# Fitting a minibinder to NEURL4

The target is a domain of human Neuralized-like protein 4 (NEURL4). Its binding site spans strands and adjoining loops, with a hydrophobic patch bordered by charged and polar side chains.

Target sequence: TLEFLENHGKNILLSNGNRTATRVASYNQGIVVINQPLVPQLLVQVRIDFLNRQWTSSLVLGVITCAPERLNFPASACALKRAAWLLRGRGVFHNGLKICEKFGPNLDTCPEGTILGLRLDSSGGLHLHVNGVDQGVAVPDVPQPCHALVDLYGQCEQVTIVNP

The binder has 80 residues and faces this site with two helices.

Starting design: SKYRVTIEVEGDPEALKRVALMIRWIAEKMGLKVEIEVKDGKLRITIEGLSEELAKELAEYLKLLAEDWGLKVEVKIEES

All structures and binding effects described here are computed predictions, not laboratory measurements. Each mutant alters the working design, meaning the best binder so far.

## The hydrophobic patch and its bordering loops

Problem: Met22 touches the target's Trp85, Pro140 and Asp141, while Asp68 forms a salt bridge with its Arg82. What happens with leucine in place of Met22 and glutamate in place of Asp68?

Solution: The pair is predicted to boost binding greatly, and this mutant becomes the working design. Leu22 keeps only the Trp85 contact. Glu68 trades the salt bridge for hydrogen bonds to the target's Asn95 and Ala83 backbone. Its extra carbon probably supplies the reach, though either mutation could account for the gain.

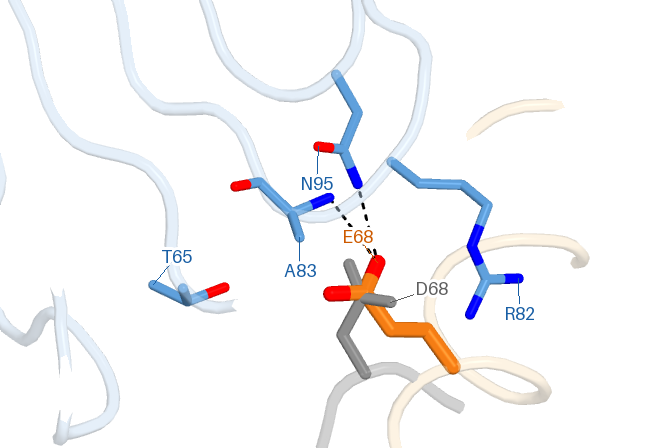
Glutamate (orange) in place of Asp68 (gray), with target Thr65, Arg82, Ala83 and Asn95 (blue). These views use one predicted model apiece and draw its polar contacts as dashes; the description keeps to bonds found in a majority of the models.

Problem: Leu22 rests on target Trp85, Met30 on Leu97, and Glu68 bonds to Ala83 and Asn95. What about tryptophan in place of Leu22, leucine in place of Met30 and aspartate in place of Glu68?

Solution: This is expected to hurt badly and is dropped. Trp22 leaves Trp85 for target His94, Ile99, Val139 and Pro140, Leu30 meets Ile99, and Asp68 regains Arg82. The bulky ring or the lost hydrogen bonds may outweigh these new contacts.

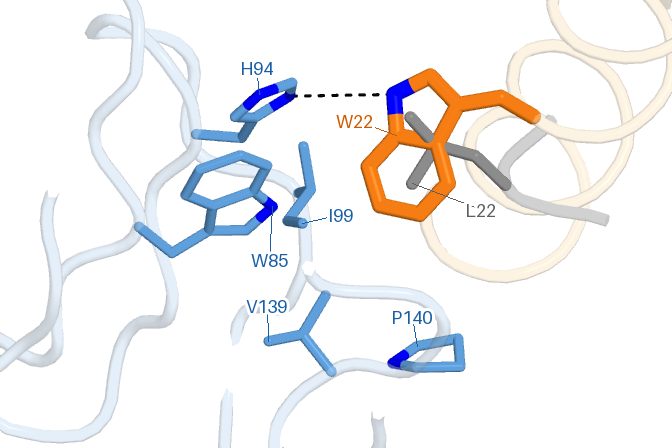
Tryptophan in place of Leu22, with target Trp85, His94, Ile99, Val139 and Pro140.

Problem: Arg18 pairs with target Asp141 and touches Pro143, Leu21 leans on Asp141, Leu58 grazes Leu97, and Glu14 has no lasting contact. What follows from arginine in place of Glu14 and Leu21, tyrosine in place of Arg18 and methionine in place of Leu58?

Solution: The set is predicted to be beneficial and is kept. Arg21 takes over the Asp141 salt bridge, Tyr18 hydrogen-bonds to that residue's backbone while lying against Pro143, and Met58 settles onto Leu97. Holding Asp141 by both side chain and backbone plausibly contributes.

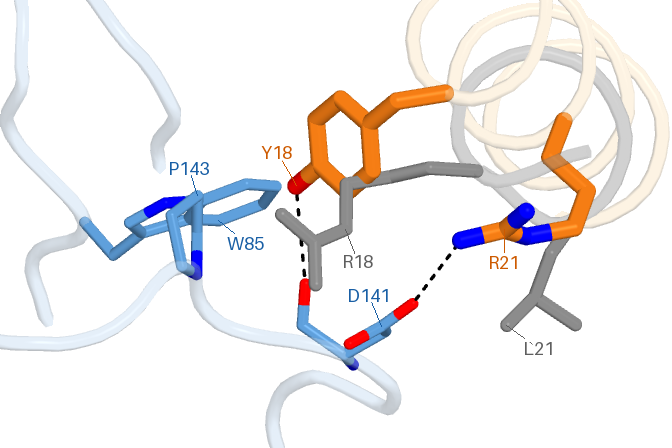
Tyrosine in place of Arg18 and arginine in place of Leu21, with target Trp85, Asp141 and Pro143.

## The helices, front and back

Problem: Tyr61 hydrogen-bonds to target His94 and lies against His94, Asn95 and Leu97. What does serine in place of Tyr61 do?

Solution: It is predicted to diminish binding sharply, so tyrosine stays. No reliable bound arrangement emerges. Serine retains a hydroxyl, but presumably lacks both the reach to use it and the ring's packing surface.

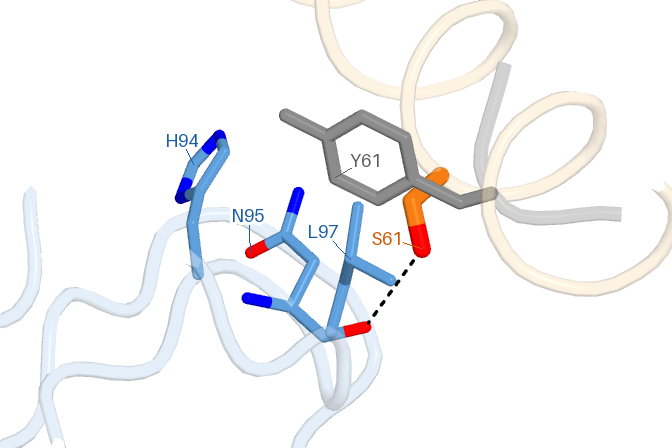
Serine in place of Tyr61, with target His94, Asn95 and Leu97.

Problem: Lys63, on the same helix, has no stable target contact. Does alanine in place of Lys63 matter?

Solution: The mutation is predicted to be neutral and is not kept. Ala63 also stays clear of the target, which likely explains this, although binder Trp25 picks up target Val139.

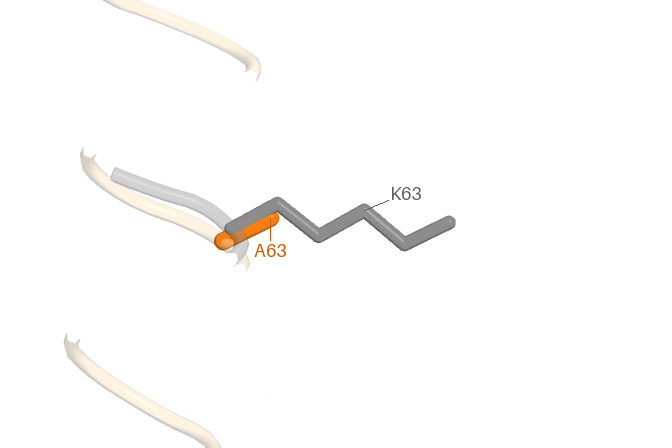
Alanine in place of Lys63, with no target residue nearby.

Problem: Neither Arg14 nor Lys63 holds onto the target. What about glutamate in place of each?

Solution: Together they are expected to help, and both join the working design. Neither gains a partner, so contacts do not explain the result. The more negative overall charge might play a part.

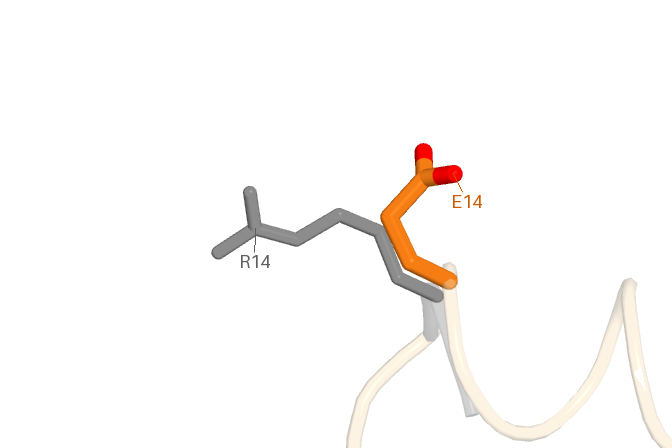
Glutamate in place of Arg14, with no target residue nearby.

Problem: Leu22 touches target Trp85; Tyr61 meets His94, Asn95 and Leu97; Glu68 meets Arg82, Ala83 and Asn95. How does a mutant fare with tyrosine in place of Leu22, tryptophan in place of Tyr61 and methionine in place of Glu68?

Solution: It is predicted to be strongly deleterious and is discarded. The binder's placement becomes uncertain. Larger rings may crowd the interface, and methionine cannot reproduce glutamate's hydrogen bonds, but these effects cannot be separated.

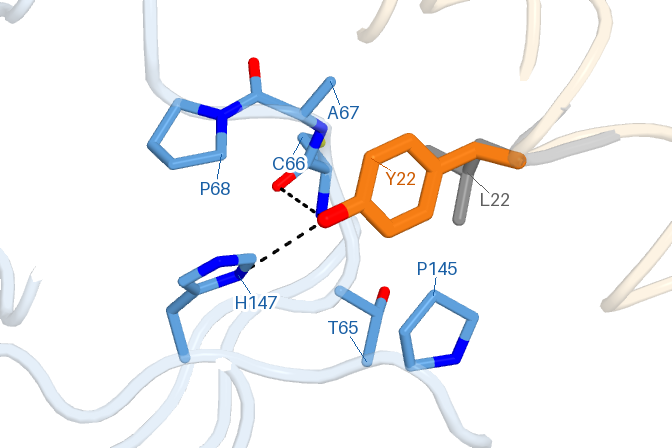
Tyrosine in place of Leu22, with the old binder overlaid on the new pose near target Thr65, Cys66, Ala67, Pro68, Pro145 and His147.

Problem: Arg21 pairs with target Asp141, Leu22 touches Trp85, and Ile26 touches Ile99. What comes of histidine in place of Arg21, lysine in place of Leu22 and phenylalanine in place of Ile26?

Solution: The working design stands, because these are expected to hurt severely. The mutant has no dependable docking position. A lost salt bridge, a charge on the hydrophobic patch and added bulk could each contribute.

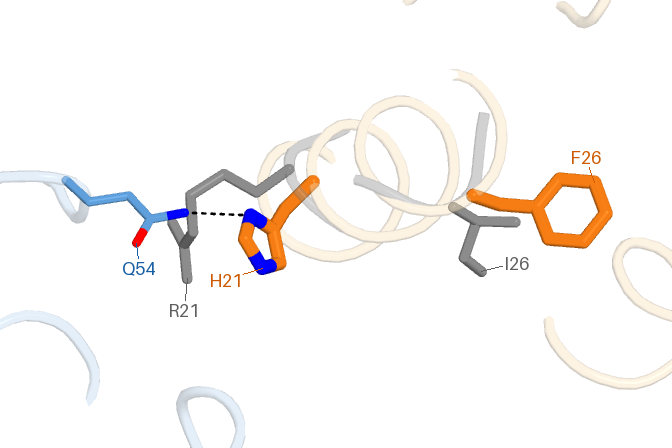
Histidine in place of Arg21 and phenylalanine in place of Ile26, with the old binder overlaid on the new pose near target Gln54.

Problem: Leu54 only brushes target Leu97, and Glu63 has no steady partner. What about methionine in place of Leu54 and lysine in place of Glu63?

Solution: The predicted effect is neutral, and neither is retained. Met54 still just grazes Leu97 and Lys63 gains no contact, so both seem peripheral.

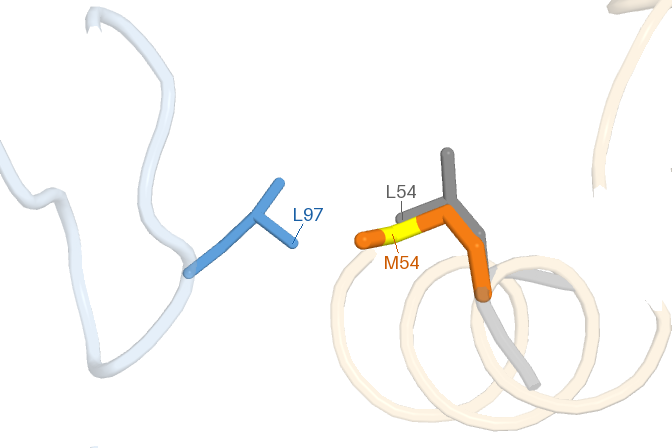
Methionine in place of Leu54, with target Leu97.

## The interface rim and the scaffold behind it

Problem: Gly31, Val34, Ile47, Glu79 and Ser80 lie in binder loops and strands without lasting target contacts. What happens with arginine in place of Gly31, leucine in place of Val34, Ile47 and Glu79, and glutamate in place of Ser80?

Solution: This mutant is predicted to boost binding slightly and becomes the working design. None of the new residues engages the target, but binder Trp25 gains target Trp85 and binder Lys29 regains Ile99. A small adjustment of the fold may reseat the first helix.

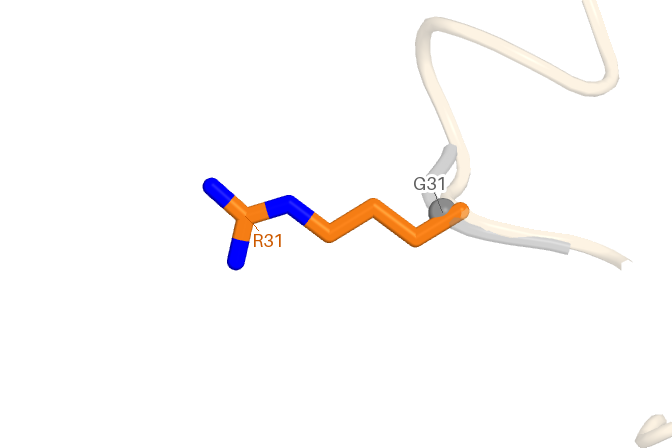
Arginine in place of Gly31, with no target residue nearby.

Problem: The binder's first two residues make no sustained target contact. Do methionine in place of Ser1 and glutamate in place of Lys2 change anything?

Solution: They are expected to make little difference and are left out. Both remain off the interface. Binder Met30 gains target Leu97 while Glu68 loses its contact with target Arg82, apparently minor shifts.

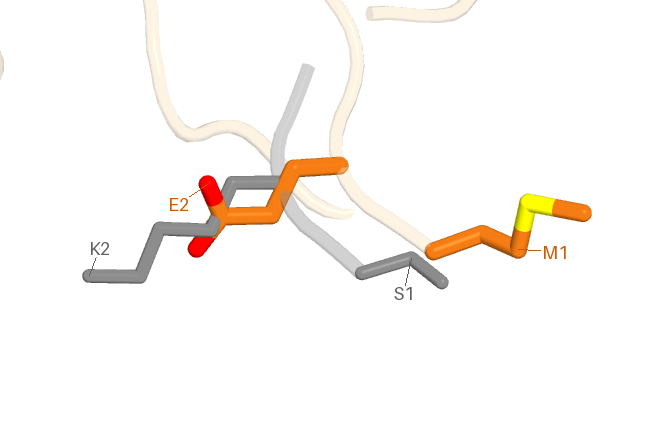
Methionine in place of Ser1 and glutamate in place of Lys2, with no target residue nearby.

Problem: Glu63 has no regular partner on the target. What does alanine in place of Glu63 do?

Solution: It is predicted to be neutral, so glutamate stays. Ala63 makes no contact, though binder Trp25 gains target Val139, and binder Ile26 and Met30 gain Leu97. Position 63 seems indifferent to charge, hinting that the earlier gain from two glutamates owes more to position 14.

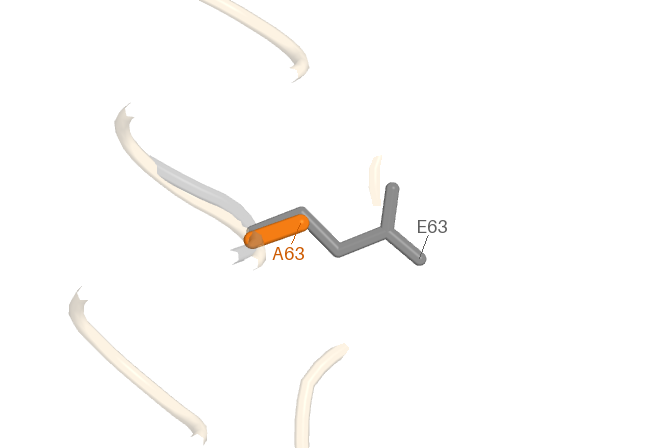
Alanine in place of Glu63, with no target residue nearby.

Problem: Lys29 and Met30 lie against target Ile99, and Trp69 against Pro143. What follows from glutamate in place of Lys29, phenylalanine in place of Met30 and isoleucine in place of Trp69?

Solution: The trio is predicted to diminish binding greatly and is rejected. The complex cannot be modelled with confidence. Disturbed packing around Ile99, or the loss of a broad ring against proline, may be responsible.

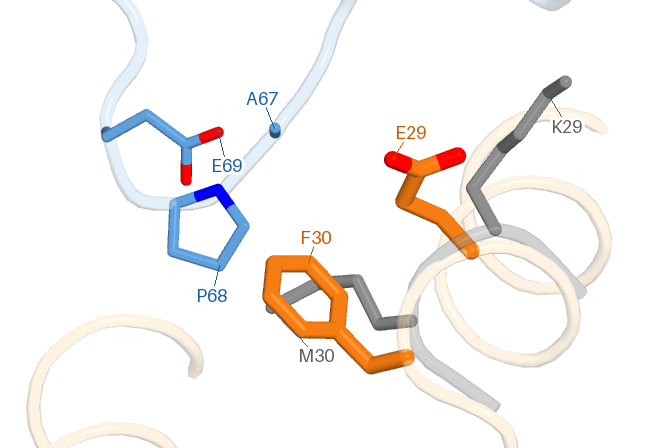
Phenylalanine in place of Met30 and glutamate in place of Lys29, with the old binder overlaid on the new pose near target Ala67, Pro68 and Glu69.

Problem: Lys56, on the second helix, has no persistent target contact. What about glutamate in place of Lys56?

Solution: No real change is expected, and lysine remains. Binder Met30 gains target Leu97, but Glu56 finds no partner. Extra negative charge appears not to be a general benefit.

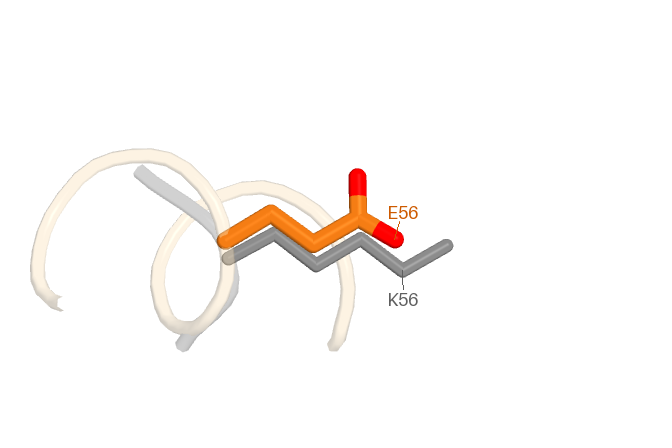
Glutamate in place of Lys56, with no target residue nearby.

Problem: Lys33 and Leu79 sit in binder strands and Glu80 ends the chain, none steadily touching the target. What comes of glutamate in place of Lys33, valine in place of Leu79 and lysine in place of Glu80?

Solution: These mutations are predicted to be neutral and are not adopted. All three stay outside the interface, which is probably why.

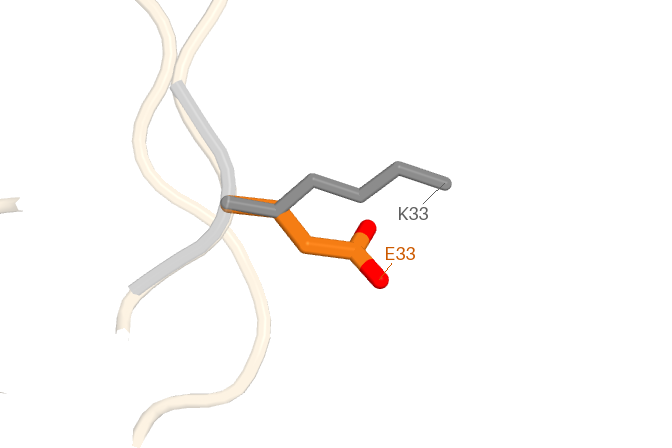
Glutamate in place of Lys33, with no target residue nearby.

## The whole interface

The best design is the mutant that introduces Arg31, and it is predicted to bind far better than the start. Its accumulated mutations give Tyr18, Arg21, Leu22, Arg31, Leu34, Leu47, Met58, Glu63, Glu68, Leu79 and Glu80.

Final design: SKYRVTIEVEGDPEALKYVARLIRWIAEKMRLKLEIEVKDGKLRITLEGLSEELAKEMAEYLELLAEEWGLKVEVKIELE

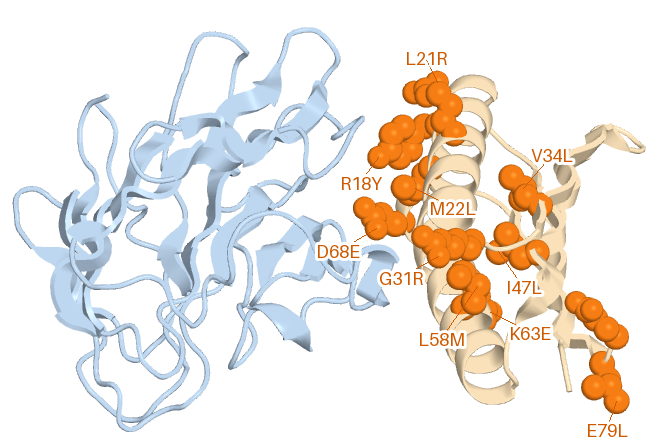
The final complex, with the target pale blue, the binder pale orange and side chains that differ from the start as orange spheres.

The predictions favor a hydrophobic center. Binder Leu22 and Trp25 cover target Trp85, while Trp25, Ile26, Lys29 and Met30 surround target Ile99. On the second helix, Glu57, Met58 and Tyr61 meet target Leu97, and Trp69 lies against target Pro143.

Around that center, they favor polar side chains with enough reach: tyrosine at 61 for target His94, glutamate at 68 for target Asn95 and the Ala83 backbone, and tyrosine at 18 with arginine at 21 for target Asp141. Among these, only Tyr61 is tested alone.

They disfavor shrinking Tyr61 to serine, as well as combinations that put a large ring or a charge at 22, give up Glu68, or crowd target Ile99 with phenylalanine. Mutations away from the interface are mostly predicted to be neutral, with occasional gains that direct contacts do not explain.